Side-chain substitutions in a minibinder against a bacterial Knr4/Smi1-like domain-containing protein

The site on this bacterial Knr4/Smi1-like domain-containing protein poses a problem of mixed chemistry. Its strands and loops present many acidic side chains, interspersed with aromatic rings and neutral polar groups. A binder must cover the rings while accommodating carboxylates that are costly to remove from water.

Target sequence: MVVEFFKKINKGDYKALKISLTKNQIENLMPFYFEGKEEFILFYLTFNGVYFPKGAKISTESFLDVDEDEYYELELEYIYDIEYILEIKEAIKEQSEEVKKFAETHIPFARNAGGNDFFIEIPTGKIKYVSWEYGIEDGLIEVAPSFKDFCGAIEPW

Starting binder sequence (77 residues): MKALEALLADNNRDARYALVLVDGELFKIDASDLQVAKKKLKERGYRREGSIIAVRYRGKIFIFEVKNGKLKLIEKL

The predicted pose of the binder on its target:
Amino acid sequence: MVVEFFKKINKGDYKALKISLTKNQIENLMPFYFEGKEEFILFYLTFNGVYFPKGAKISTESFLDVDEDEYYELELEYIYDIEYILEIKEAIKEQSEEVKKFAETHIPFARNAGGNDFFIEIPTGKIKYVSWEYGIEDGLIEVAPSFKDFCGAIEPW
Amino acid sequence: MKALEALLADNNRDARYALVLVDGELFKIDASDLQVAKKKLKERGYRREGSIIAVRYRGKIFIFEVKNGKLKLIEKL
């Protein structure tokens, strides 16, 4: 069975990080409900994390009618393996009370080379991004309506 | 003249800064992404209507024009 997650970036431009997991393992590690979780599970059955050695990008304009004064071409370096997702979710809580509250409803699943994170919002499944230099209040960007849409929009940098 | 040549010759792949060319002057802005670079430019007052601002980040060049106090992308390379 062939499942296509990446529609705009070639196999030579990404590498799987770890051996994939079973469905039960994924569900046990990720007990959180969010819309589109089925696609997230299918992804992690195939790839337990992904690295983009030549860089990748996603443009928020692909999905959202955003304010035209800001162009958001967001670089992407990693989609985390699932155990690292859990480690990052805990680790970011130490940044501040604001980030701790944010982490209760957002799952960090990817990052760029500058160290900024992409998130899945609970329970909507919407994809968000935070520029940590500006924090949640000023650095939060909407990216894509779902994990599936996010993966399908990834392009080479 | 030399600032433009320096911008074009830079092979900056570092994710920690952007190079900015505006009004013939080249300087660095510490930035972990392009959005941070844009925000810092606006905070530093680079909002003169009609100005052309070139920003190079991780090897790509983004050309902005200031319109109505906003940085509007007009070209990328």

All structures and binding effects described here are computed, not measured. Each candidate is built from the running best, initially the starting binder, and compared with it. Substitutions are always in the binder.

(1) If leucine 71 is changed to tryptophan, binding to the target is predicted to improve. Leu71, on the binder's fifth strand, only grazes target Asp69, whereas Trp71 forms a backbone hydrogen bond to it. Elsewhere, binder Arg58 comes to rest against target Ala113, and binder Phe62 against target Trp157. Since the new bond involves the backbone, the indole may act indirectly, adjusting how the binder's strands sit on the target. This candidate becomes the running best.

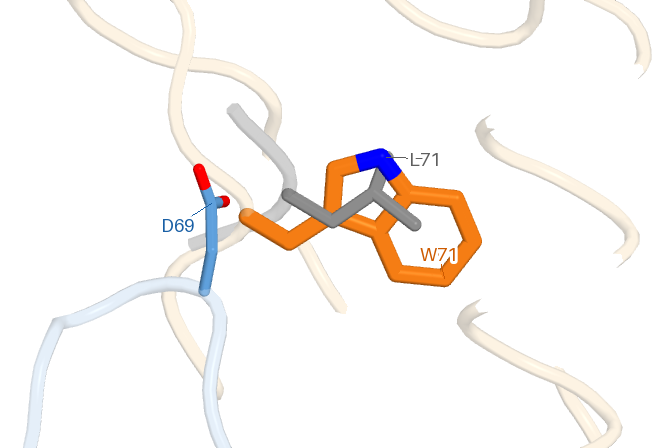
Leucine 71 to tryptophan beside target Asp69, with the old side chain in gray, the new one in orange and the target's residues in blue. Each close-up shows one of several predicted models, with close polar atoms joined by dashes; only those that persist from model to model count as bonds in the text.

(2) Our model suggests that changing glutamine 35 to serine together with lysine 72 to glutamine hinders recognition of the target. Gln35, on the binder's second helix, lies against target Ile141, but the shorter serine hardly reaches Ile141 or Ser131. On the fifth strand, Gln72 keeps the lysine's contact with target Glu68, without its complementary charge. The contacts just gained with target Ala113 and Trp157 also disappear. Poorer filling at position 35 is a plausible cause, although the two substitutions are not separated. Neither is kept.

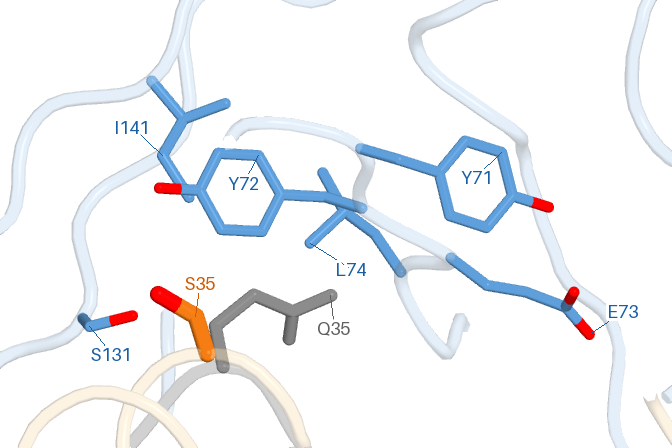
Glutamine 35 to serine, with target Tyr71, Tyr72, Glu73, Leu74, Ser131 and Ile141.

(3) Note: changing aspartate 33 to glutamate is expected to weaken the complex greatly. From a binder loop, Asp33 hydrogen-bonds to target Asn116, Tyr129 and Ser131. With glutamate, the binder can no longer be placed on the target with confidence. The charge is the same, which points to geometry: an extra methylene probably pushes the carboxylate beyond the position where these donors converge. Asp33 is retained.

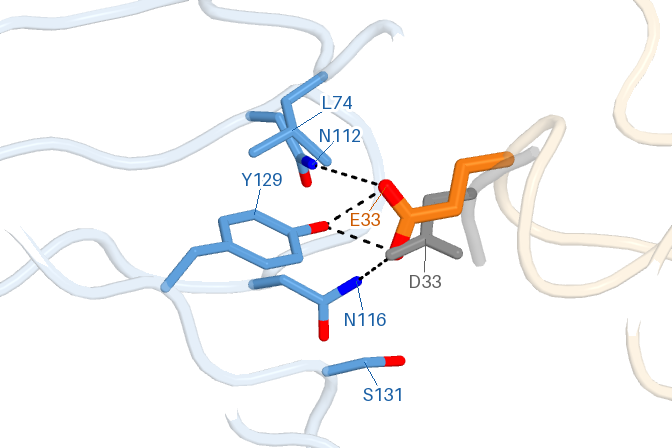
Aspartate 33 to glutamate, with target Leu74, Asn112, Asn116, Tyr129 and Ser131.

(4) If arginine 58 is changed to glycine and phenylalanine 62 to valine, predicted binding weakens sharply. Arg58, in a binder loop, forms a salt bridge with target Glu75 and lies against Ala113 and Trp157; glycine preserves only the backbone hydrogen bond to Trp157. Phe62, on the fourth strand, contacts target Glu73 and Trp157, while valine holds no lasting contact. Binder Tyr57 also leaves Trp157. Uncovering this indole may explain the loss, as may a more flexible loop, but neither substitution can be blamed individually. The pair is discarded.

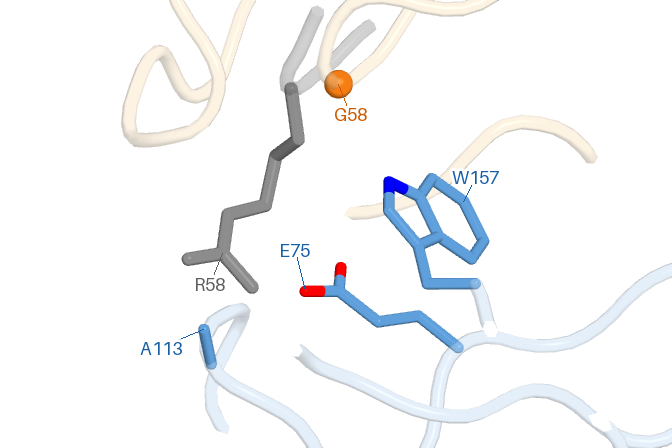
Arginine 58 to glycine, with target Glu75, Ala113 and Trp157.

(5) Our model suggests that changing arginine 13 to valine has little effect on recognition of the target. Arg13, in a binder loop, merely brushes target Trp157, and valine makes no persistent contact. A backbone hydrogen bond appears between binder Ser32 and target Asn112, without evident benefit. Position 13 seems too peripheral for its charge to matter much. The running best is unchanged.

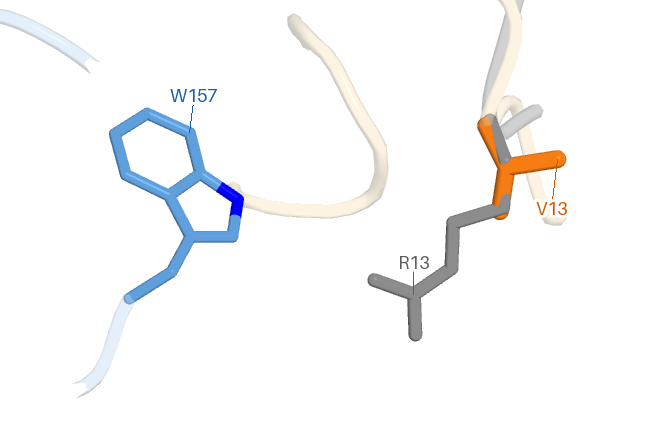
Arginine 13 to valine, near target Trp157.

(6) Note: changing alanine 31 to glycine along with phenylalanine 64 to tyrosine is expected to weaken the complex severely. Binder Ala31 has only a marginal contact with target Glu133, and Phe64, on the fourth strand, has no stable one, yet the candidate yields no reliable binding mode. The contacts do not explain this. Glycine might loosen the loop carrying Ser32 and Asp33, or the added hydroxyl might disturb the binder's own packing. Both original residues stay.

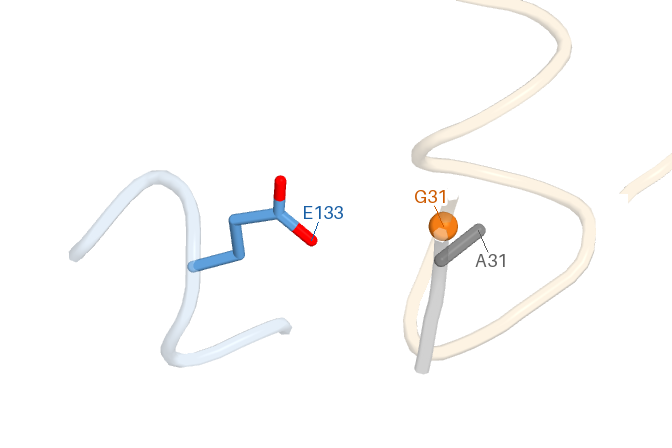
Alanine 31 to glycine, near target Glu133.

(7) If arginine 58 is changed to asparagine, predicted binding stays about the same. Asn58 gives up the salt bridge to target Glu75 and the contact with Ala113, but still lies against Trp157 and keeps the backbone hydrogen bond to it. Binder Ser32 again gains a backbone bond to target Asn112. The salt bridge thus appears dispensable, so its removal is unlikely by itself to account for candidate 4. The running best keeps Arg58.

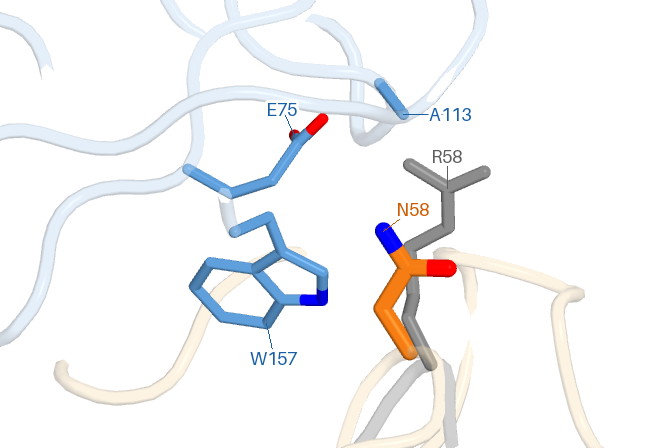
Arginine 58 to asparagine, with target Glu75, Ala113 and Trp157.

(8) Our model suggests that changing arginine 47 to histidine leaves recognition of the target essentially unaffected. Neither side chain at this binder loop position holds a steady contact with the target in this comparison, so the exchange has little to disrupt. Histidine is not adopted.

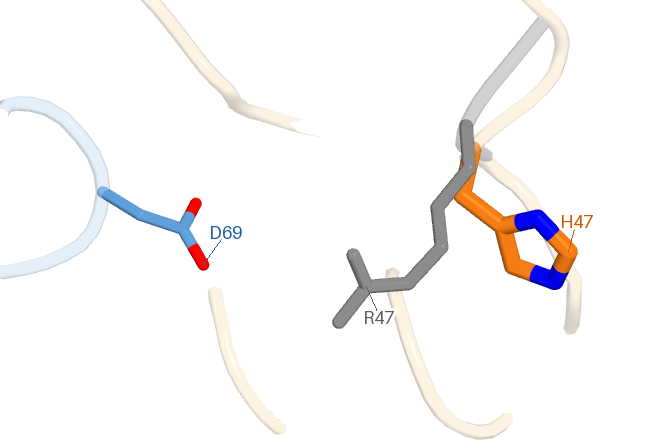
Arginine 47 to histidine, with target Asp69.

(9) Note: changing arginine 58 to lysine is expected to leave the complex about as stable as before. Lys58 reproduces the salt bridge to target Glu75, as well as the packing and backbone hydrogen bond with Trp157, and loses only the contact with Ala113. Arginine, lysine and asparagine all lie against Trp157, which glycine does not, suggesting that this contact matters more than charge. The running best is unchanged.

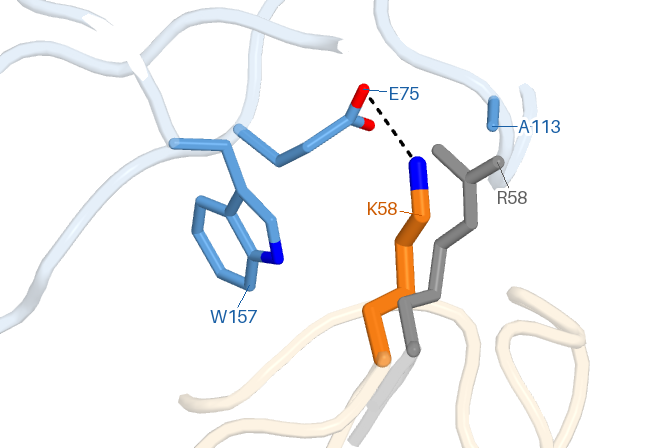
Arginine 58 to lysine, with target Glu75, Ala113 and Trp157.

(10) If glutamine 35 is changed to phenylalanine, binding to the target is predicted to strengthen. Where the glutamine rests on target Ile141, the phenyl ring extends across Tyr72, Ser131, Tyr134, Gly139 and Ile141. This largely aromatic and aliphatic patch probably suits a broad nonpolar ring better than an amide, which must shed water to enter it. The poorer showing of the serine-containing candidate 2 is consistent with that reading. Phe35 joins Trp71 in the running best.

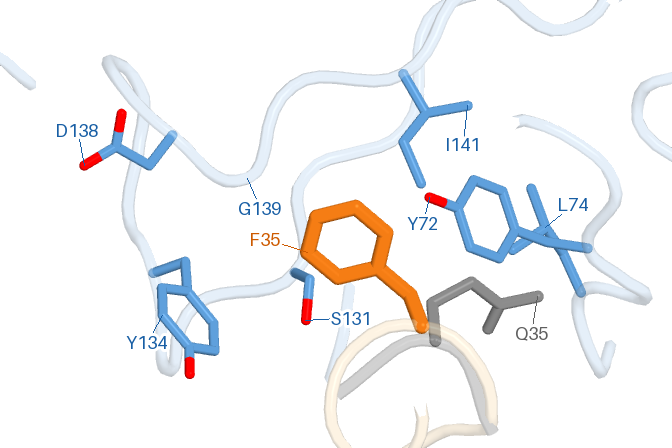
Glutamine 35 to phenylalanine, with target Tyr72, Leu74, Ser131, Tyr134, Asp138, Gly139 and Ile141.

(11) Our model suggests that changing both lysine 40 and glutamate 43 to phenylalanine strongly hinders recognition of the target. On the binder's second helix, Lys40 forms a salt bridge with target Glu133, and Glu43 lies against target Tyr134 and hydrogen-bonds to it. With the two rings in place, no dependable arrangement of the complex emerges. Phenylalanine can supply neither polar interaction and may also crowd this edge of the site, though the share of each substitution is unknown. Both are rejected.

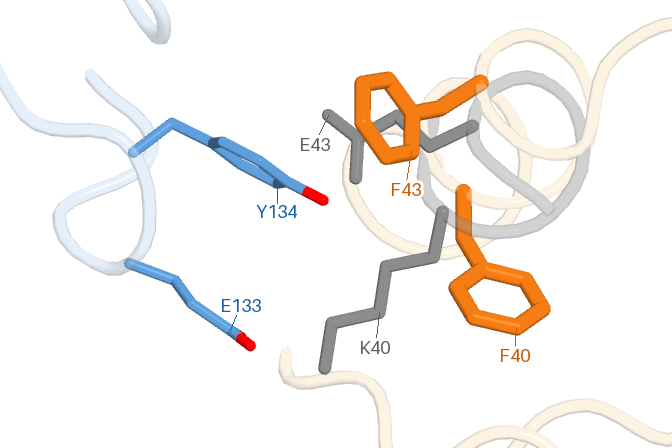
Lysine 40 and glutamate 43 to phenylalanine, with target Glu133 and Tyr134.

(12) Note: changing valine 36 and lysine 38 to alanine is expected to strengthen the complex. Both lie on the binder's second helix. Ala36 keeps the valine's contact with target Tyr134 but not that with Glu133. Ala38 forfeits the lysine's hydrogen bonds to the backbone of target Asp69 and Tyr71, and only skims Tyr72. In exchange, binder Lys40 settles against target Tyr134 and binder Lys42 hydrogen-bonds to target Tyr72, although binder Asp33 now lies near the like charge of target Glu133. Smaller, helix-favoring side chains may let the helix seat better, but the gain cannot be assigned to either alone. Both enter the running best.

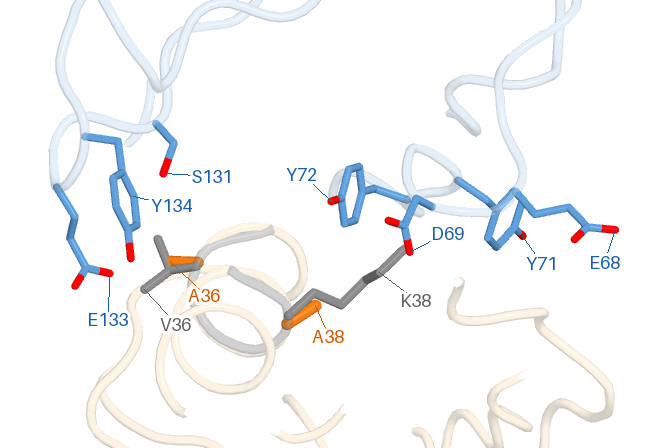
Valine 36 and lysine 38 to alanine, with target Glu68, Asp69, Tyr71, Tyr72, Ser131, Glu133 and Tyr134.

(13) If alanine 15 is changed to leucine and aspartate 33 to isoleucine, predicted binding falls steeply. Ala15, in a binder loop, sits against target Ala113, and Asp33 bonds to target Asn116, Tyr129 and Ser131; after the change, the binder has no well-defined position on the target. Isoleucine removes the charge near target Glu133 but cannot accept hydrogen bonds. Given candidate 3, losing Asp33 is a likely cause, though crowding by leucine may contribute. Neither substitution is kept.

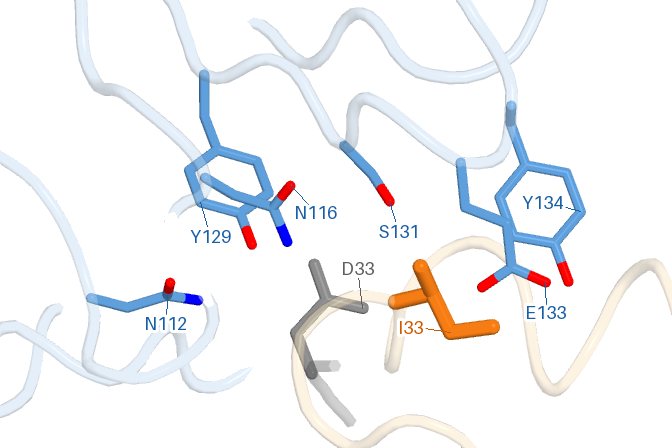
Aspartate 33 to isoleucine, with target Asn112, Asn116, Tyr129, Ser131, Glu133 and Tyr134.

(14) Our model suggests that changing lysine 39 to phenylalanine hinders recognition of the target. Lys39, on the binder's second helix, lies along target Tyr134. The ring keeps that contact and adds one with Asp138, while binder Glu43 loses its packing against Tyr134. A nonpolar ring is probably a poorer neighbor for a carboxylate than lysine is, and it may displace Glu43. Lys39 remains.

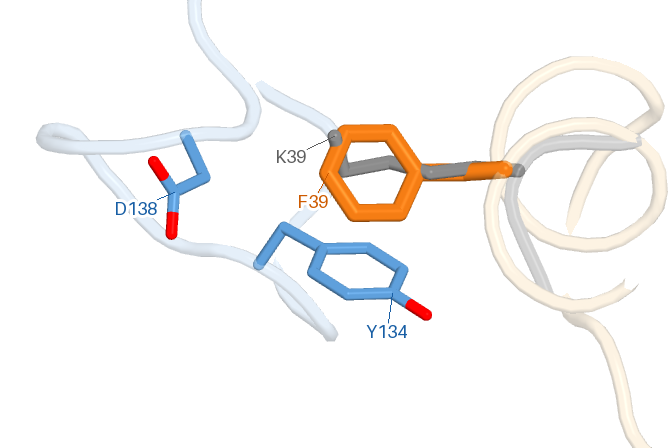
Lysine 39 to phenylalanine, with target Tyr134 and Asp138.

(15) Note: changing lysine 76 to aspartate is expected to weaken the complex substantially. Lys76, on the binder's fifth strand, forms a salt bridge with target Glu73 despite the nearby positive charge of target Lys57. Aspartate loses the bridge and scarcely reaches Lys57. Binder Arg16 gains a hydrogen bond to the backbone of target Ala113, and binder Lys60 meets Lys57, but binder Ala15, Lys40 and Lys42 lose contacts with target Ala113, Tyr134 and Tyr72, respectively. The pairing with Glu73 appears to outweigh the repulsion and may help position the whole binder. Lys76 is retained.

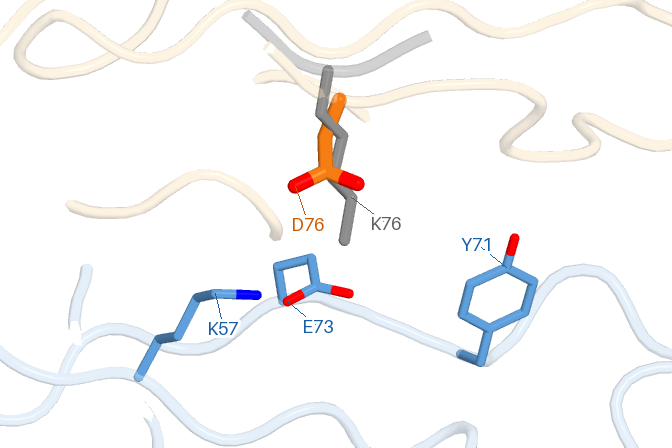
Lysine 76 to aspartate, with target Lys57, Tyr71 and Glu73.

(16) If lysine 70 is changed to glutamate and lysine 76 to valine, binding is predicted to weaken greatly. On the binder's fifth strand, Lys70 forms a salt bridge with target Asp67, whereas Glu70 sets a negative charge beside target Asp69. Val76 has no lasting contact, so the bridge to target Glu73 is again absent. Binder Lys42 trades its bonds with target Asp69 for a salt bridge to target Glu70, and binder Lys40 leaves target Tyr134. Removing positive charge opposite an acidic surface plausibly explains the loss, although the effect of position 70 is not isolated. Neither substitution is adopted.

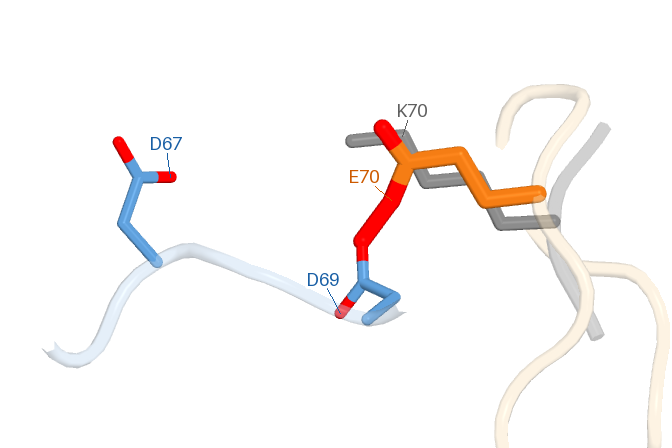
Lysine 70 to glutamate, with target Asp67 and Asp69.

The best design overall is candidate 12, which carries Phe35, Ala36, Ala38 and Trp71. It is predicted to bind far better than the starting binder, and its interface is modelled with confidence.

Final binder sequence: MKALEALLADNNRDARYALVLVDGELFKIDASDLFAAAKKLKERGYRREGSIIAVRYRGKIFIFEVKNGKWKLIEKL

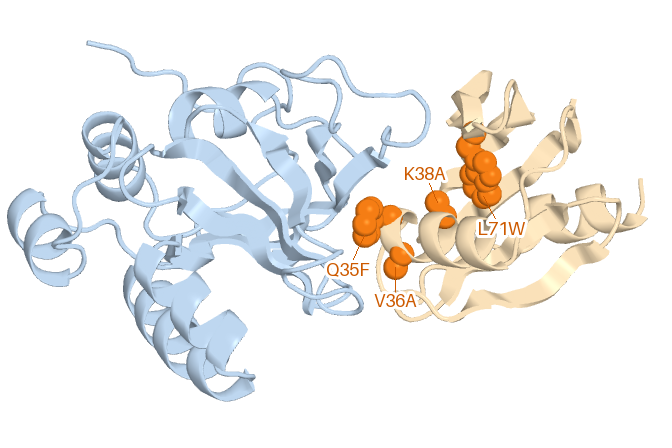
The whole final complex, with the target in pale blue, the binder in pale orange and the side chains that differ from the start as orange spheres.

The predictions favor a binder that combines a precise polar anchor with well-placed aromatic packing. The anchor is binder Asp33, a short carboxylate facing target Asn116, Tyr129 and Ser131, beside binder Ser32, which bonds to target Asn116 and Glu133. Binder position 35 favors phenylalanine for the patch formed by target Tyr72, Tyr134 and Ile141, supported by the alanine pair at 36 and 38, and position 71 favors tryptophan over leucine. Target Trp157 is best kept covered by binder Tyr57, Lys60, Phe62 and residue 58, which can be arginine, lysine or asparagine.

Around these contacts, the predictions favor lysine at binder position 76 opposite target Glu73 and, less certainly, at 70 opposite target Asp67. Binder Lys39, Lys40 and Glu43 are best left polar along target Glu133 and Tyr134, while positions 13 and 47 tolerate the substitutions tried. The changes to avoid are a longer or nonpolar side chain at 33, phenylalanine at 39 or at 40 and 43 together, loss of positive charge at 76, and the pairings of Gly31 with Tyr64 and of Gly58 with Val62.